Substitutions in a minibinder against a DUF6314 domain-containing protein

The target is a DUF6314 domain-containing protein from Rhodobacterales.

Target sequence: MRVLSDFTGRWALSRRIVPVTGAEARFEGVAEWTLGGAYEERGVLSVQGQPPMQAERRYRWDADLSVYFEDGRFFHKVPPLGGETGHWCDPDQYDVVYDFGTWPRWQVSWQVLGPRKNYEMISDYSRE

Starting binder: MTEEQLVDILLIMIPVTGDAVSRAVFKAAGSKLPIDPSEKDPERVREKVREFVKENFGDTLDQ

Structure prediction before any mutation:
Amino acid sequence: MRVLSDFTGRWALSRRIVPVTGAEARFEGVAEWTLGGAYEERGVLSVQGQPPMQAERRYRWDADLSVYFEDGRFFHKVPPLGGETGHWCDPDQYDVVYDFGTWPRWQVSWQVLGPRKNYEMISDYSRE
Amino acid sequence: MTEEQLVDILLIMIPVTGDAVSRAVFKAAGSKLPIDPSEKDPERVREKVREFVKENFGDTLDQ
């Protein structure tokens, strides 16, 4: 069973983004949770055939493993034992799977379907 | 790849669903695109991303 303090600190992050149509992208970087649950990731987004770019994004996690956008609106809850979770963000459906079975290496996969979204995104976390 | 394909990939990094937007930043060749949670309109976010893509990747995209 995971708790928020299990995530605190810095992680290597490797991500694949696989749209149903179009080129695959990769993100390589670092994710960090502060002791208070602030989440930030920074790294390099590489899209096939294009120059690389830098990307960052931020969220907030609380002690219940609920994840929020920076303005405080709820995004989804991470199951403490891992497994499937879903999130309806009209008009999009997010189906998310957390796998903690190889801790401290862990993976989250997203399958997202909406009017303009149809992709899979796989994020692998490990300690540096 | 096309401009629209690259725009779609960048929008994957910026979940804009309903009126919720993550804070994100993209940077290329000295150009910076900040995305702020105060932006509520998905079409405005997409337009900003398209402008960033045209400015920074126009030479490497298909016409």

All structures and binding outcomes here come from computation, not from experiment.

1. The first round changes the binder's D to K at position 19, a loop site that forms a salt bridge with target R73. Relative to the reference (the best design so far, here the starting one), the variant is predicted to be an equivalent binder. K19 makes a backbone hydrogen bond to R73, and the tolerated charge reversal suggests the bridge adds little. D19 stays.

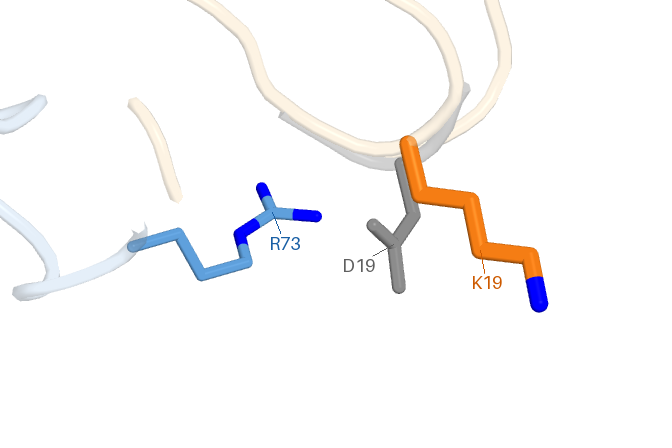
D to K at position 19 beside target R73, with the old side chain gray, the new one orange and target residues blue. Each close-up shows one of several predicted models, with close polar atoms joined by dashes; a bond that most other predictions lack is treated as absent in the text.

2. P to T at position 15 replaces a loop proline resting against target Y59. The substitution improves predicted binding and is carried forward. T15 hydrogen-bonds to target R57 and Y59 and contacts F69 and F75, while binder V16 gains a backbone hydrogen bond to target K117. Threonine's hydroxyl and methyl probably suit this partly polar, partly aromatic patch.

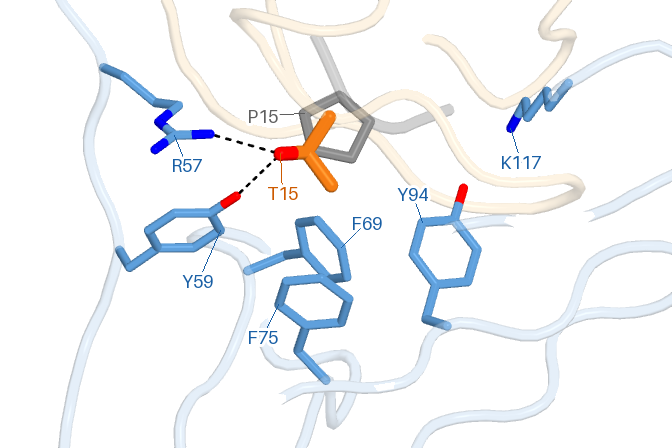
P to T at position 15, with target R57, Y59, F69 and F75.

3. K to T at position 27 alters a strand residue that pairs with the backbone of target Q54 and forms a salt bridge with E56. The variant is computed to bind about as strongly as the reference. Threonine keeps only the backbone bond, which seems to be the part that matters. K27 stays.

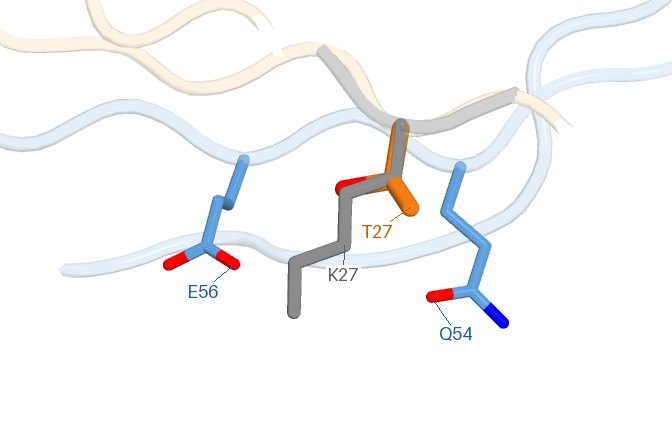
K to T at position 27, with target Q54 and E56.

4. A to I at position 20 enlarges a loop residue lying against target F69. This binder is expected to bind less avidly than the reference and is dropped. Isoleucine touches both F69 and R73 of the target, but binder T17 replaces V16 as the hydrogen-bond partner of target Y94. The branched side chain may push the loop into a less favorable shape.

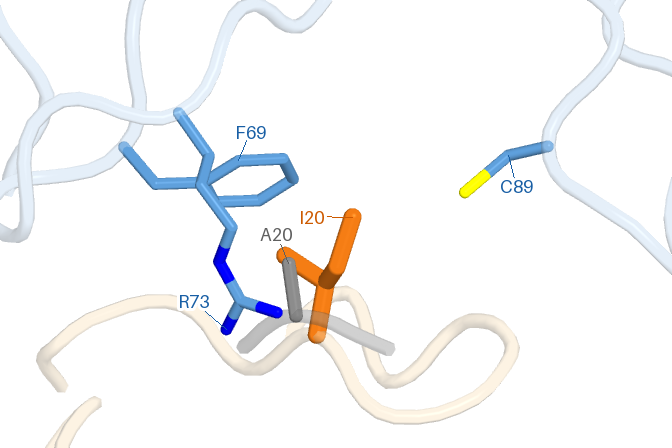
A to I at position 20, with target F69, R73 and C89.

5. This round combines M to R at position 13, A to I at position 20 and A to W at position 24. In the first helix, M13 nestles against target I17, F27, L45 and A55; A20 touches target F69, and strand residue A24 touches target R57. Were the binder to take on all three, the predicted result would be a large loss of binding, so none is kept. R13 forms a salt bridge with target E41 but sits near the positive R15 and R57. I20 and W24 find little to hold, and binder T15 loses its hydrogen bonds. A charge in this greasy site is a plausible cause, though it is not tested alone.

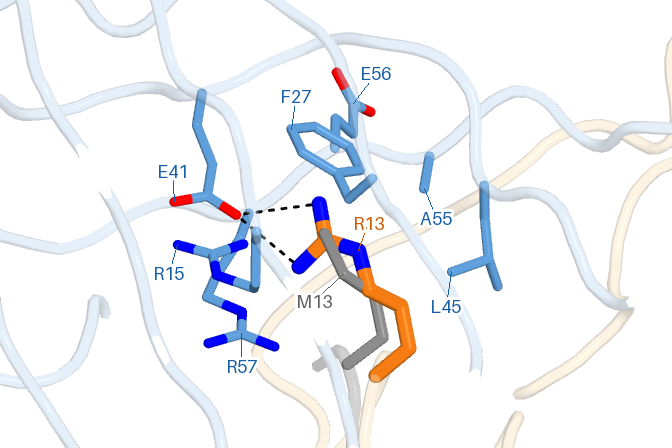
M to R at position 13, with target R15, F27, E41, L45 and R57.

6. Here the substitutions are D to Q at position 19, P to I at position 37 and R to L at position 46. D19 pairs with target R73, loop residue P37 leans on target D71, and R46, in the second helix, lies near target R116. In the prediction, this binder greatly underperforms the reference and is set aside. Q19 retains only a backbone hydrogen bond, I37 has no lasting contact and L46 just grazes R116. Binder R23 and K27 also lose their salt bridges, so the damage may be spread across the interface.

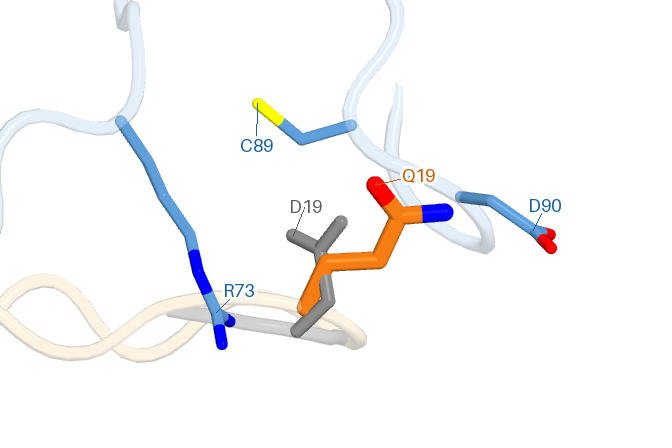
D to Q at position 19, with target R73, C89 and D90.

7. R to S at position 23 shortens a loop residue that lies along target R58 and forms a salt bridge with E70. Relative to the reference, this makes a poorer predicted binder, so R23 stays. Serine keeps the backbone pairing with R58 and hydrogen-bonds to E70, but apparently cannot replace arginine's charge and reach.

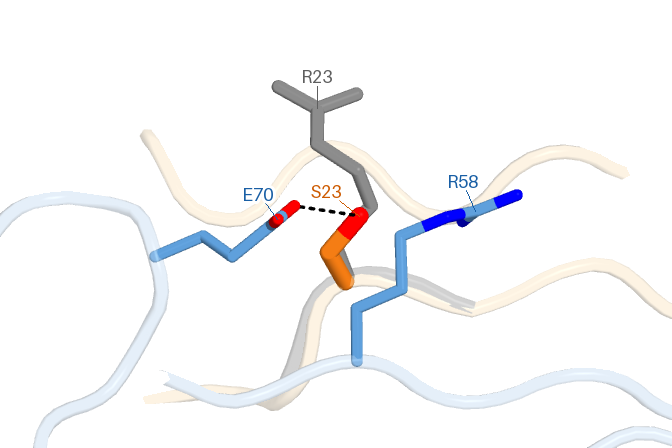
R to S at position 23, with target R58 and E70.

8. R to L at position 46 now comes alone, removing a positive charge near target R116. It weakens modelled binding and is not kept. Leucine hardly reaches R116, and binder E43 loses its salt bridge to that residue. Despite the apparent repulsion, R46 may help position E43.

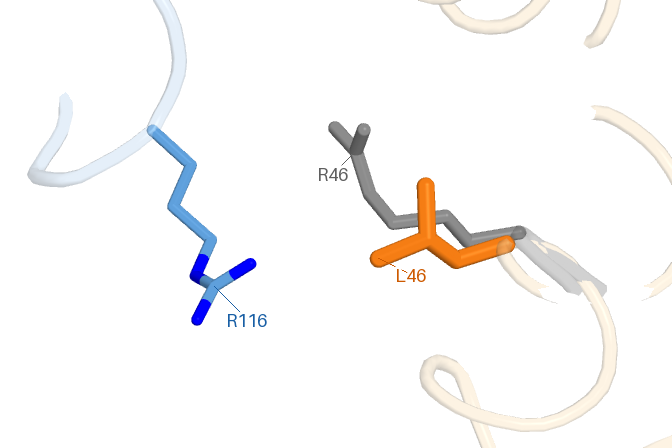
R to L at position 46, with target R116.

9. F to G at position 57 removes a ring in the second helix that covers target Q50, P51 and M53. The variant is predicted to bind far less strongly than the reference, and F57 stays. No reliable bound arrangement emerges, so there are no new contacts to read. Glycine probably costs both hydrophobic packing and helix stability.

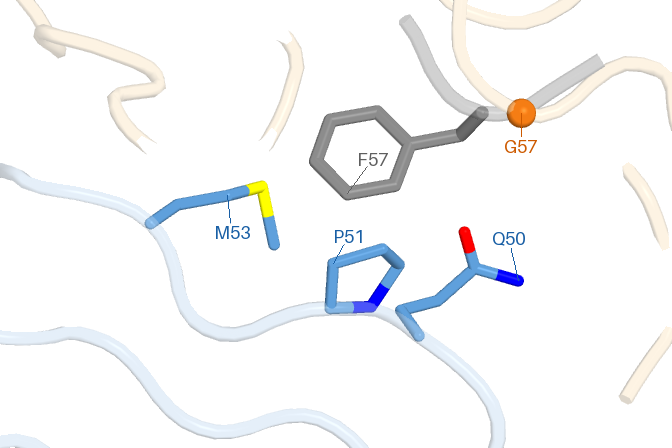
F to G at position 57, with target Q50, P51 and M53.

10. L to T at position 61 changes a loop residue that only brushes target Q50. This binder is expected to bind much less avidly than the reference and is discarded. T61 has no stable partner, and binder I12, T15 and V16 lose contacts. The local contacts do not explain so large a loss; perhaps leucine supports the binder's own fold.

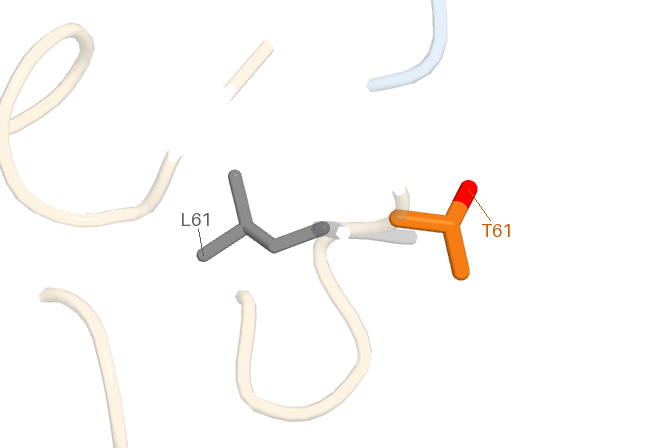
L to T at position 61, with the old binder overlaid on the new pose and no target residue near enough to draw.

11. This round makes T to W at position 15, D to Q at position 19 and F to W at position 57. T15 hydrogen-bonds to target R57 and Y59, D19 pairs with target R73, and F57 covers target Q50, P51 and M53. Adopting them would bring a large predicted loss of binding, so the reference stands. W57 preserves the packing and Q19 a backbone bond, but W15 merely skims target Y119, and binder T60 loses contacts with target Q50 and P51. Tryptophan may be too bulky at position 15, though the three effects cannot be separated.

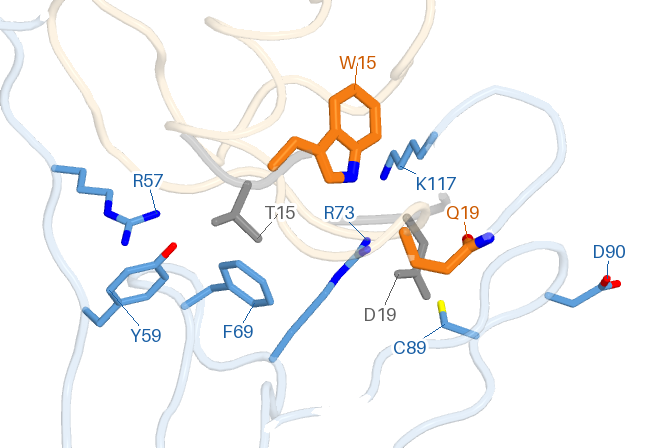
T to W at position 15 and D to Q at position 19, with target R57, Y59, F69 and R73.

12. A to G at position 20 removes the methyl that touches target F69. The glycine variant outperforms the reference in predicted binding and takes its place. G20 itself scarcely meets the target, but binder Q5, D19 and F26 gain contacts with target G22, C89 and M53, respectively. Taken with the isoleucine result, this suggests a small, flexible residue lets the loop settle.

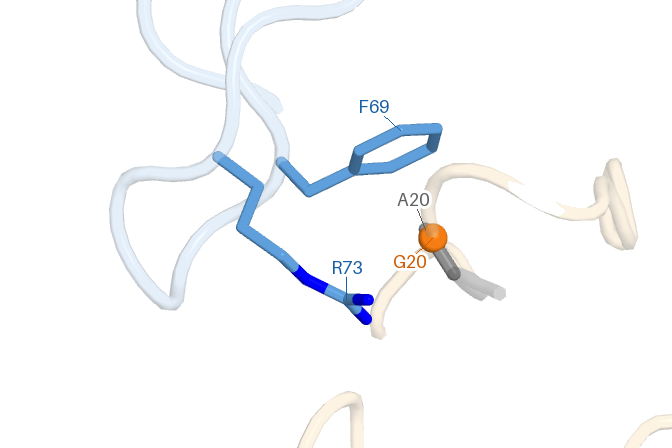
A to G at position 20, with target F69 and R73.

13. Next come I to V at position 9, G to L at position 20 and E to A at position 43. In the first helix, I9 contacts target A25 and V47; G20 is nearly free of the target, and E43, in the second helix, pairs with target R116. Relative to the reference, the set makes a poorer predicted binder and is dropped. V9 makes only glancing contact, A43 loses the salt bridge, and L20 presses on target F69 and R73, as isoleucine does in round 4. Any of these could contribute.

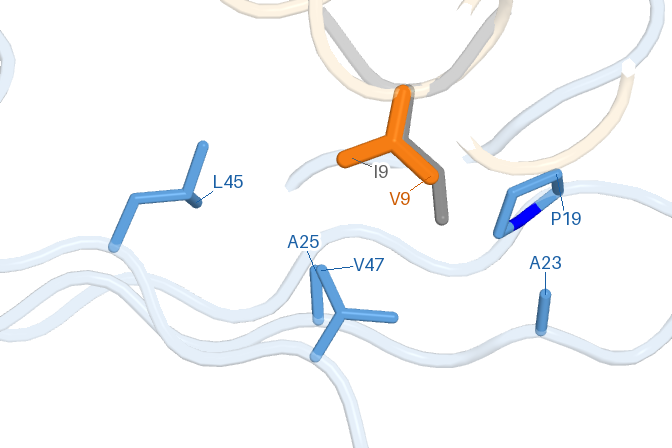
I to V at position 9, with target P19, A23, A25 and V47.

14. F to P at position 26 replaces a strand residue seated on target M53 and A55. The substitution sharply weakens computed binding, so F26 stays. Proline makes only faint contact, and binder M13 and T15 lose their hydrogen bonds to the target. With no aromatic ring or backbone NH, proline likely both reduces packing and distorts the strand.

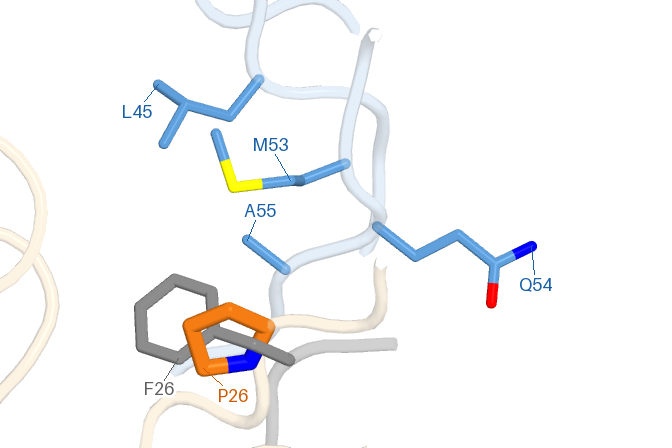
F to P at position 26, with target M53, Q54 and A55.

15. This round combines Q to E at position 5, T to M at position 15 and K to R at position 27. Q5, in the first helix, touches target G22; T15 bonds to target R57 and Y59, and K27 to target Q54 and E56. The variant is modelled to bind about as strongly as the reference and is not adopted. E5 and R27 preserve the old contacts, while M15 packs among target F75, Y94, W110 and M121. That hydrophobic contact may offset the lost hydrogen bonds.

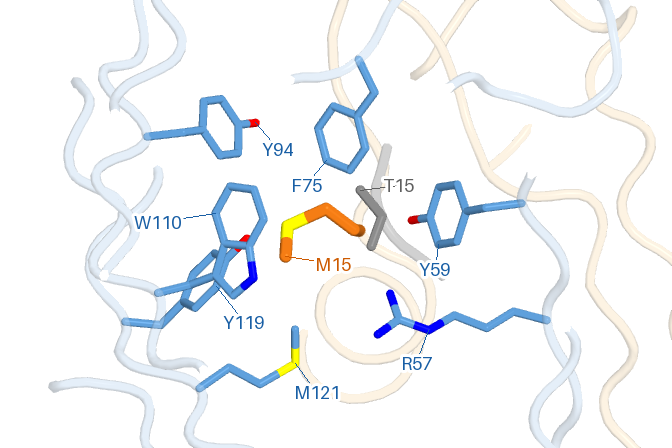
T to M at position 15, with target R57, Y59, F75, Y94, W110 and M121.

16. The substitutions here are S to A at position 22, A to K at position 28 and E to K at position 55. Loop residue S22 touches target R57 and hydrogen-bonds to Y59, strand residue A28 grazes target M53, and E55, in the second helix, has no regular target partner. This binder is expected to bind more avidly than the reference, and all three are kept. A22 lies against target R57, Y59 and F69, K28 reaches target P51 and M53, and K55 remains unengaged. Added packing is a reasonable explanation, but no single substitution can be credited.

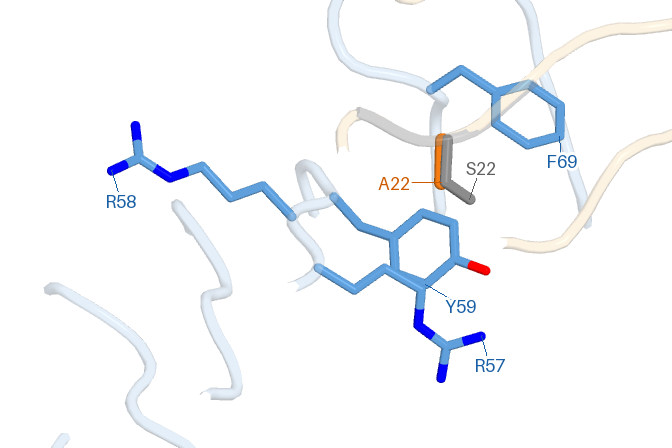
S to A at position 22, with target R57, R58, Y59 and F69.

The best design overall comes from round 16 and is predicted to bind far better than the start, with a confidently modelled interface. It carries P to T at position 15, A to G at position 20, S to A at position 22, A to K at position 28 and E to K at position 55.

Final binder: MTEEQLVDILLIMITVTGDGVARAVFKKAGSKLPIDPSEKDPERVREKVREFVKKNFGDTLDQ

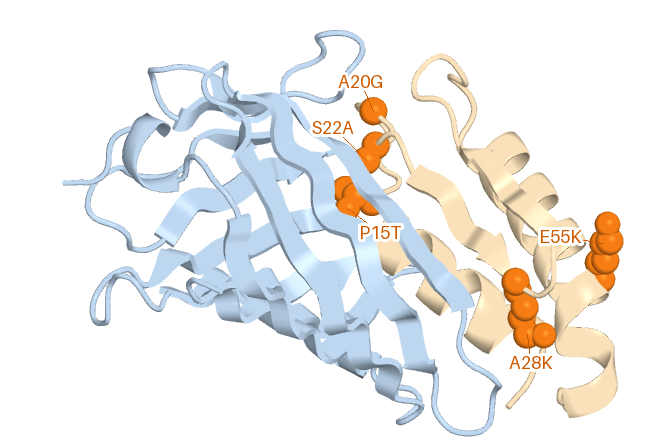
The whole final complex, with the target pale blue, the binder pale orange and side chains that differ from the start as orange spheres.

The predictions favor a binder with a hydrophobic helix face (L6, I9, L10, I12 and M13) over target I17, F27, L45, V47 and M53. Beside it, the backbone of binder R23, V25 and K27 pairs with target R58, E56 and Q54. Aromatic side chains at binder positions 26 and 57 cover the area around target M53, and binder R23 and E43 supply charges complementary to target E70 and R116. In the loop, the models prefer threonine at position 15, with methionine apparently tolerated, and glycine at position 20. Alanine at 22 and lysine at 28 and 55 are favored as a set, while the salt bridges at 19 and 27 look dispensable.

The predictions argue against bulk at position 20, proline in the strand, removing the ring at 57, and assuming that binder R46 or L61 is free to change because its target contacts look unhelpful. Arginine at 13 and tryptophan at 15 also look risky, though each appears only alongside other substitutions.